Sequence changes in a minibinder against the thioesterase YigI

The starting design is a 70-residue minibinder that rests two strands and several loops against a mostly β-stranded face of its target, the medium/long-chain acyl-CoA thioesterase YigI from Clostridia. All structures and binding outcomes described here are computed rather than measured.

Target sequence: MESQAANYKEKVLQSFNKRGLIHTLGIEIVDFGPGWFHTKMVPHPKILQQHNYVHAGALATMADHTSGFASYSLMAEKEEVLTIEFKINLLRPAKGELIICRAKVLKPGRRIYVSESEVFSVNEGIEKLVAKATVTLAVVEMD

Starting design: MLIDVAKGILIIYLEPGGKPYYPKFKSEEDMEKILKEYGLEKVDSVKADNEENKEKIEKFVKKVIELQKQ

Predicted starting complex, target first:
Amino acid sequence: MESQAANYKEKVLQSFNKRGLIHTLGIEIVDFGPGWFHTKMVPHPKILQQHNYVHAGALATMADHTSGFASYSLMAEKEEVLTIEFKINLLRPAKGELIICRAKVLKPGRRIYVSESEVFSVNEGIEKLVAKATVTLAVVEMD
Amino acid sequence: MLIDVAKGILIIYLEPGGKPYYPKFKSEEDMEKILKEYGLEKVDSVKADNEENKEKIEKFVKKVIELQKQ
């Protein structure tokens, strides 16, 4: 896949590191390219549920955001991304030293993208799939 | 290739968009010592996007892989 923006790397980096919920959760970029995006998150007390697993809301936010940026990496310079809907399956309790999310675009389009993300817990060098999401994203133009 | 460090965990990506490798060390201090030996001690993340970084990362990754087989 190729990006419609020659400067897509700068566009992504400028957009991703803004303050807000993503920063509060501690979701950080690992790496990305045209149509794919990887993030990481170190579990911390504010994102744990009462049994010390990572809260489903944090996993859902990570999956949605990472999928959104996988699509965003393909979009034109003035185009932005907005989630329309997603479904997430929570497959395993998420506990571990590190959470990794890997997203890819399944179907690019003029106005609608479909992306998929897989969320993993990492313990002692072993990944376990804890969630999987399919995300539908709209292309919007900003002024 | 990219290497990344998160909460004392070394993460190695051999290919863009691929599944990472998580090498084990006896301690975080041992990991940091090896990173320093290859000129990588001050980075959270280093990508092989220029010749200097490519050489450092390739040599480091080869060393780490050898250590994992012992």

On the binder's first strand, L2 meets target D31, while D4 forms a salt bridge with target K40 and A6 lies against it. On the second, I9, I11 and Y13 contact target E97, L98 and V30, respectively. In the binder's loops, P16 sits against target W36, and Y22 covers target V122, G125 and E127. Binder K47 pairs with target D31 but lies near the like charge of target K9.

(1) G17A/G18L/K24E scores far below the starting design and cannot be placed reliably on the target. The glycines had grazed target W36, H38 and R102, and K24 had rested against target E124. Larger side chains may strain the loop, and glutamate may repel E124, but neither effect is isolated.

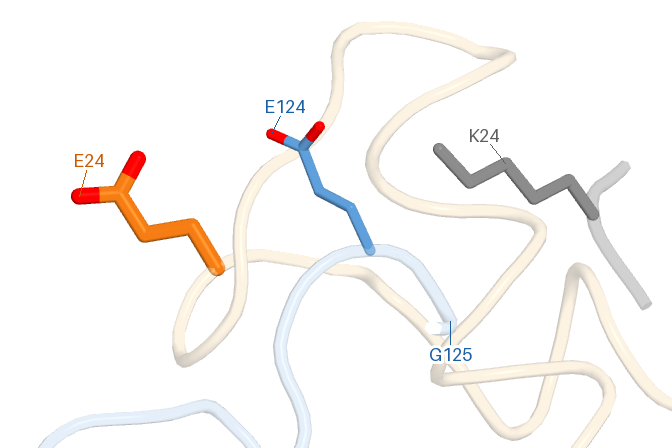
K24E overlaid on the earlier pose, with the old side chain gray, the new one orange, and target E124 and G125 blue. Dashes in these pictures mark polar contacts in a single prediction; only those that persist from model to model count as bonds in the text.

(2) Y13H/K47Y ranks higher and becomes the current lead. Y47 trades the salt bridge for a hydrogen bond to target D31 and packing against V30 and D31, removing a possible repulsion from target K9. H13 makes only light contact. The pose shifts, bringing binder K19 against target R102 and E127 while binder L2 and D4 lose their partners.

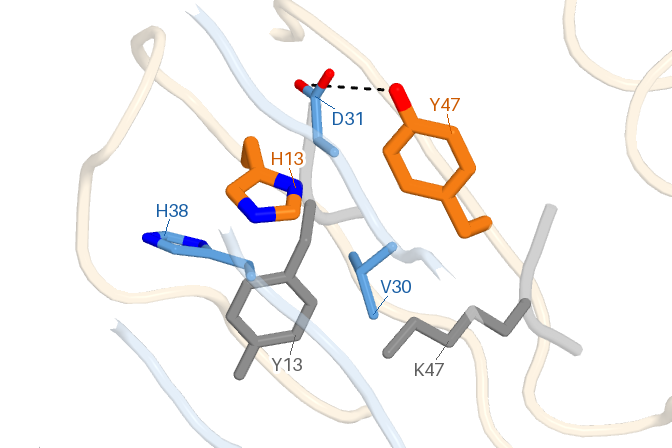
K47Y and Y13H near target V30, D31 and H38, with the old binder overlaid on the new pose.

(3) The calculation strongly disfavors D4S/P20H relative to the current lead. D4 had no stable contact, and P20 only brushed target R102 and E127. No dependable pose emerges, a failure these sparse contacts do not explain.

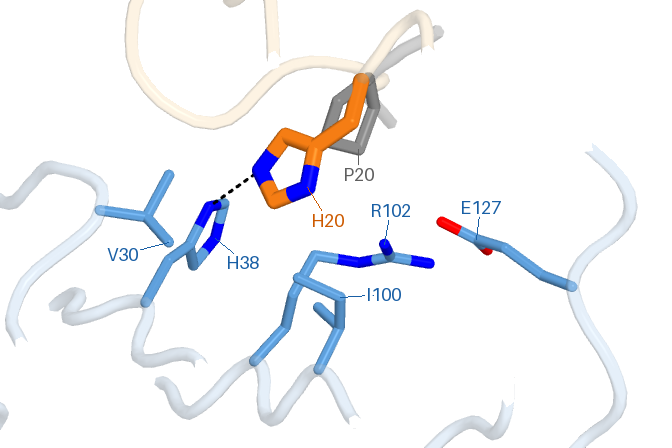
P20H with target V30, H38, I100, R102 and E127.

(4) L2A/D4S/P20H is predicted to bind more tightly, and all three changes carry forward. In a shifted pose, A2 contacts target D31, H20 hydrogen-bonds to target H38 and lies against R102, and the binder's V5 backbone bonds to target K40. Binder K19 loses its contacts. Only L2A separates this mutant from the previous one, so the smaller side chain is decisive in this background, perhaps by letting the first strand settle closer.

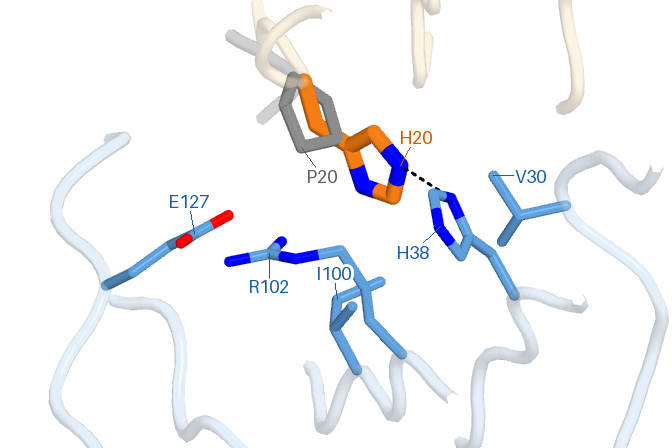
P20H among target V30, H38, I100, R102 and E127.

(5) D49E ranks level with the current lead and is not kept. Either acid sits near target E28, so the longer side chain leaves the like-charge pairing in place.

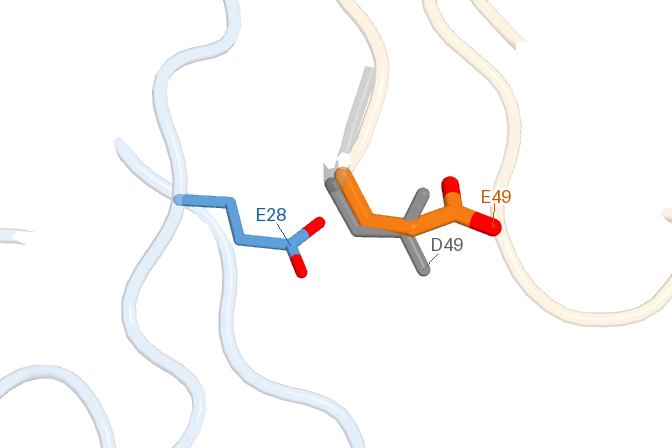
D49E beside target E28.

(6) Y22L/Y47S/D49E comes out far behind in the prediction. L22 retains most of the tyrosine's packing but loses target L98 and the hydrogen bond to E127. S47 makes only glancing contacts where Y47 covered target I29 through F32. Since D49E alone is neutral, the loss of one or both rings is the likely cause.

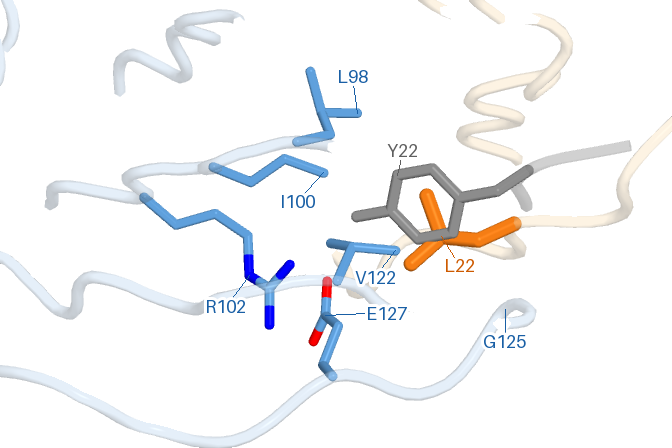
Y22L with target L98, I100, R102, V122, G125 and E127.

(7) H13Y/H20R/Y47S ranks much lower than the current lead. Y13 hydrogen-bonds to target H38, whereas H13 had bonded to target D31 and touched W36. R20 gains a salt bridge with target E127 but gives up the H38 bond and puts a positive charge beside target R102. S47 bonds to the backbone of target I29 and V30. These new polar contacts apparently do not offset the losses.

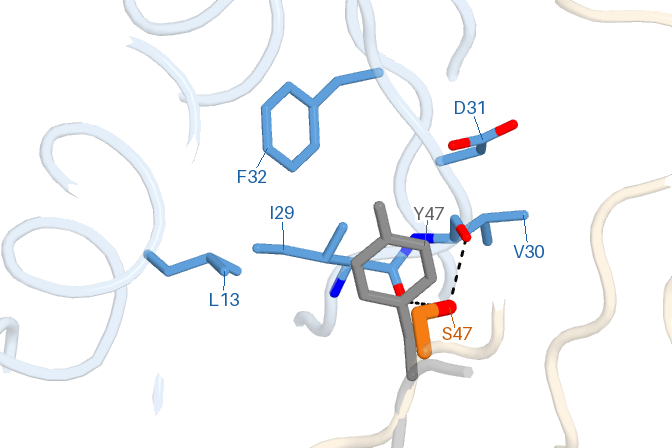
Y47S with target L13, I29, V30, D31 and F32.

(8) A2L/K7R/Y22I is predicted to bind far more weakly, with no reliable placement. It restores the leucine disfavored by the comparison of mutants 3 and 4, alters the lysine contacting target V42, and removes the tyrosine bonded to target E127. Any of these may contribute.

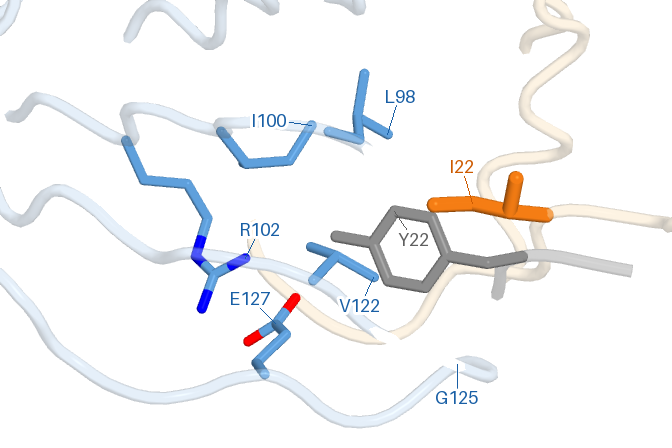
Y22I overlaid on the earlier pose, with target L98, I100, R102, V122, G125 and E127.

(9) V43G scores above the current lead and replaces it. Valine had no lasting contact, whereas the glycine backbone hydrogen-bonds to target K40. Binder M1 and A2 gain backbone bonds to target D31, although binder Y22 loses target L98 and I100, and binder K24 loses a salt bridge to target E97. Glycine's flexibility plausibly lets the loop turn its backbone toward K40.

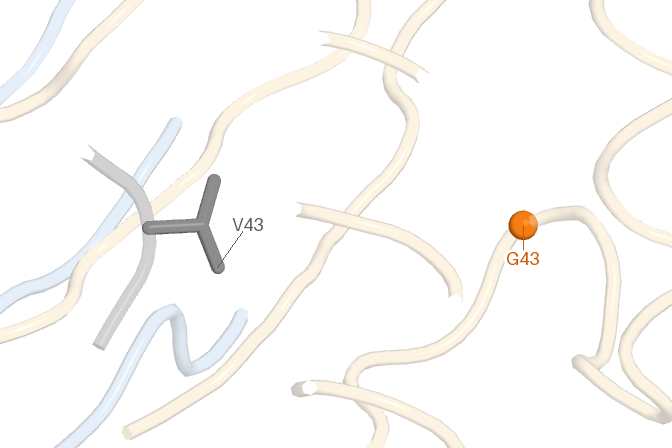
V43G with the old binder overlaid on the new pose and no target residue close enough to draw.

(10) E41P is strongly disfavored by the calculation. Neither residue holds a target contact, yet the backbone bonds from binder M1 and A2 to target D31 disappear, and the contacts just lost by Y22 and K24 return. Proline may constrain the loop and undo part of the preceding rearrangement.

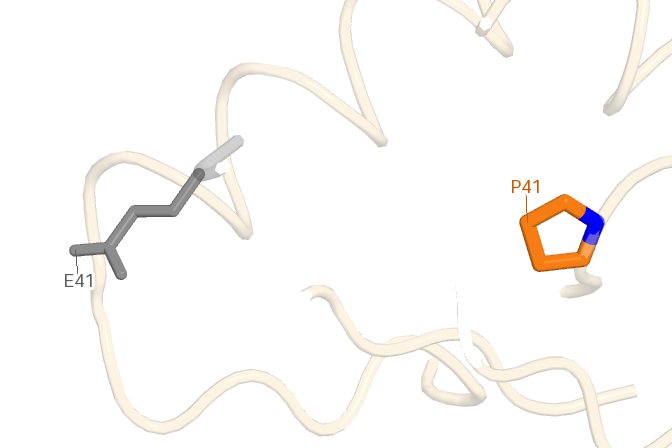
E41P with the old binder overlaid on the new pose and no target residue within drawing range.

(11) A6V/I9K/H13Y falls far below the current lead and yields no trustworthy pose. Valine adds bulk against target K40, lysine puts a charge where I9 met target E97 and the nonpolar L98, and tyrosine replaces the histidine bonded to target D31. H13Y also features in mutant 7, but neither mutant isolates it.

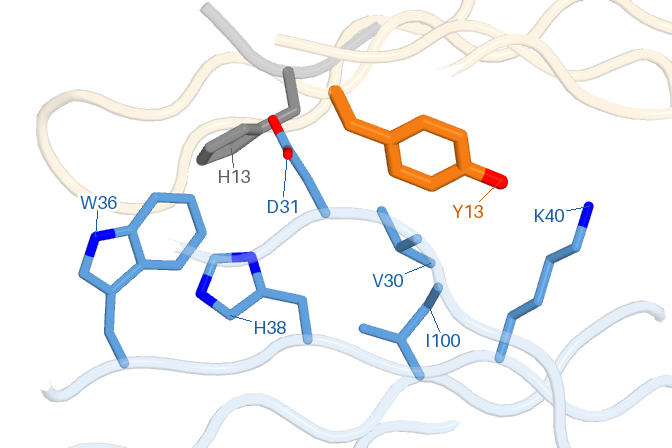
H13Y with target V30, D31, W36, H38, K40 and I100.

(12) D44P leaves the prediction essentially unchanged and is not adopted. P44 adds a backbone hydrogen bond to target K40, and binder S4 reaches target V30, so extra contacts need not raise the ranking.

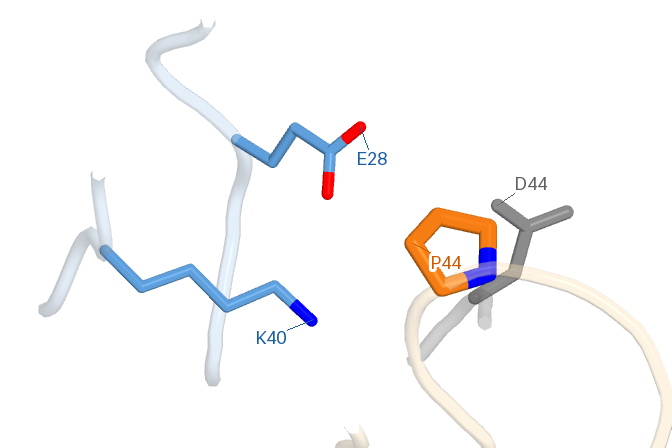
D44P near target E28 and K40.

(13) I34L scores about the same as the current lead, which stands. This position in the binder's first helix makes no persistent target contact with either of these similar side chains.

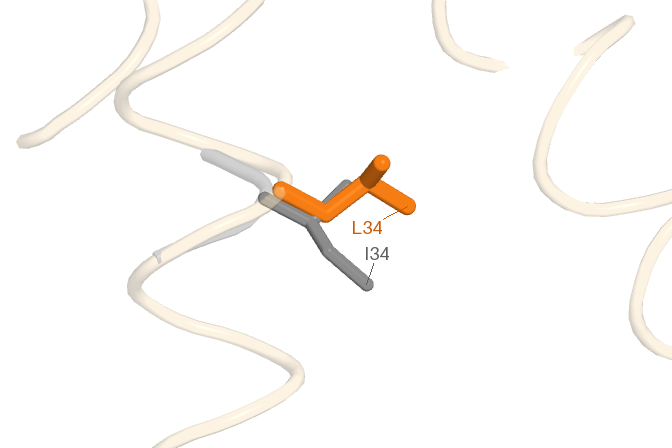
I34L, with no target residue near enough to show.

(14) I9V is neither favored nor disfavored, and isoleucine stays. Valine still reaches target E97 and L98, suggesting that a smaller β-branched side chain suffices on this strand.

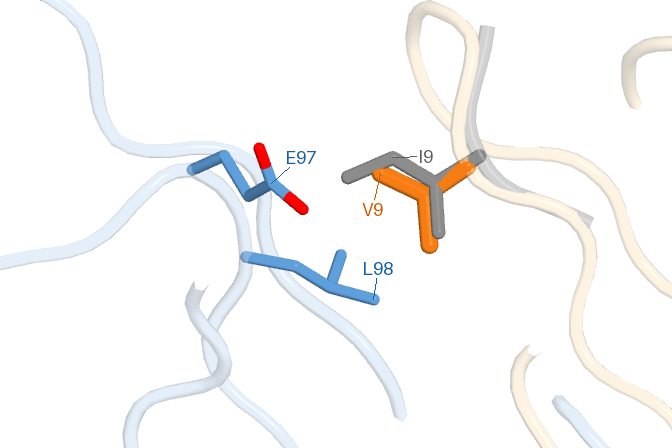
I9V against target E97 and L98.

(15) K24Q/E41P/D44P comes out ahead in the prediction and becomes the current lead. Q24 rests against target E124, where K24 no longer had a stable contact, and neither proline engages the target. Alone, E41P is strongly disfavored and D44P neutral, so the gain may come from glutamine, from the prolines shaping the loop together, or from both.

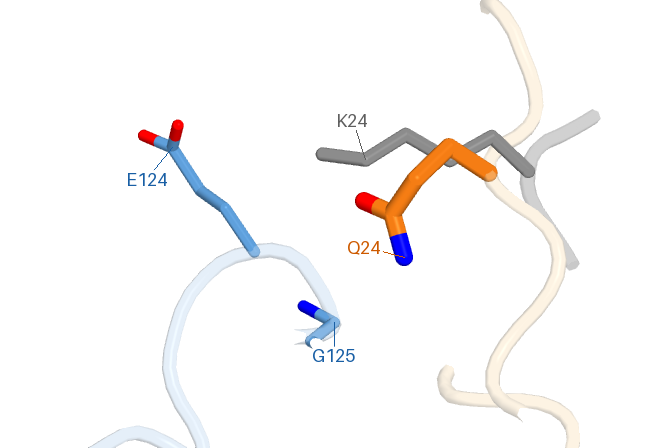
K24Q beside target E124 and G125.

(16) G17Y/Y22G/G43P ranks far lower, and its position on the target is uncertain. It adds bulk near target W36 and H38, strips the ring from target V122, G125 and E127, and stiffens the backbone that bonded to target K40. The three effects cannot be separated.

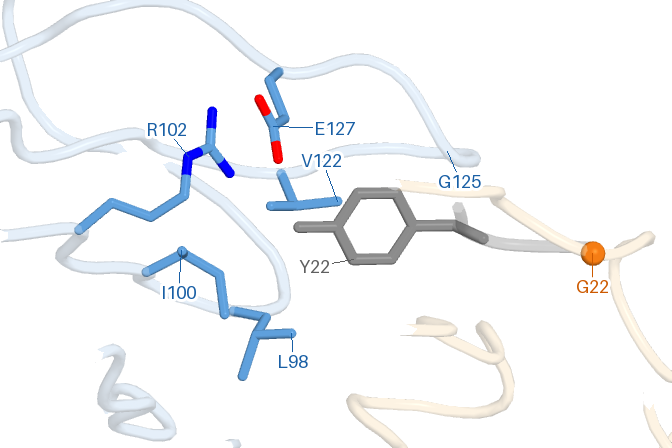
Y22G overlaid on the earlier pose, with target L98, I100, R102, V122, G125 and E127.

(17) With P16W, predicted binding is much weaker and no convincing pose remains. Proline had lain against target W36. Tryptophan may be too large for that site, or the loop may need proline's rigidity.

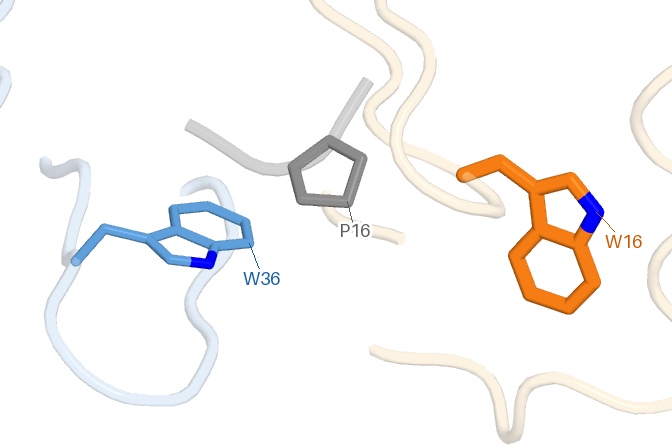
P16W overlaid on the earlier pose, with target W36.

(18) I9P scores far below the current lead. P9 still contacts target E97 and L98, but binder M1 and A2 lose their hold on target D31, despite new hydrogen bonds elsewhere. Because valine is tolerated here, the likely problem is distortion of the strand by proline, which lacks a backbone NH.

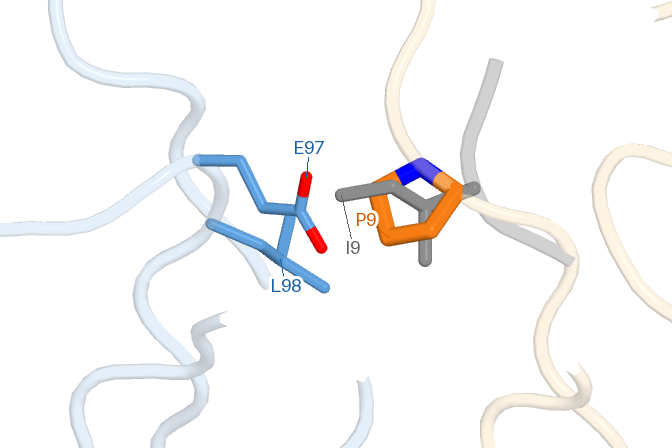
I9P against target E97 and L98.

The best design overall is mutant 15, which carries L2A/D4S/Y13H/P20H/K24Q/E41P/V43G/D44P/K47Y. It ranks far above the starting design, and its interface is predicted with confidence.

Final design: MAISVAKGILIIHLEPGGKHYYPQFKSEEDMEKILKEYGLPKGPSVYADNEENKEKIEKFVKKVIELQKQ

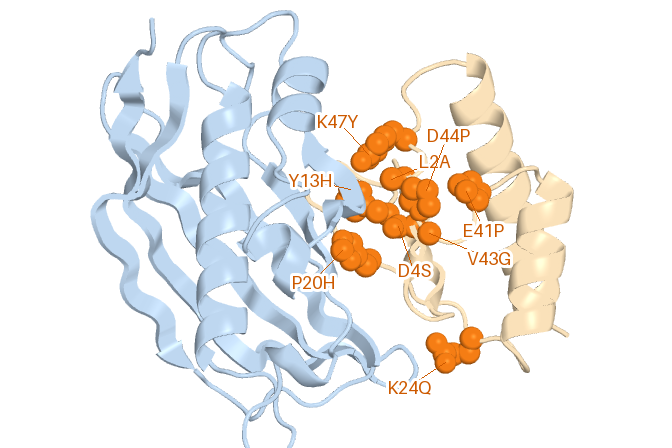
The final complex, with the target pale blue, the binder pale orange, and side chains that differ from the start as orange spheres.

The predictions favor a binder that offers hydrogen bonds to target D31, H38 and K40, with packing around them. Small residues suit binder positions 2 and 43, where alanine and glycine make backbone bonds to target D31 and K40; these two choices have the most direct support. Binder S4 and V5 also bond to K40. Histidines at 13 and 20 engage target D31 and H38, tyrosine at 47 covers target I29, D31 and F32, and glutamine at 24 meets target E124, though none is tested alone. The favored designs also retain tyrosine at 22 against target V122, G125 and E127, proline at 16 against target W36, and a branched nonpolar residue at 9 against target L98.

The predictions argue against tryptophan at binder position 16, proline at 9, leucine at 2 alongside S4 and H20, and proline at 41 on its own. More tentatively, they disfavor removing the tyrosines at 22 and 47 or placing like charges beside target R102 and E124.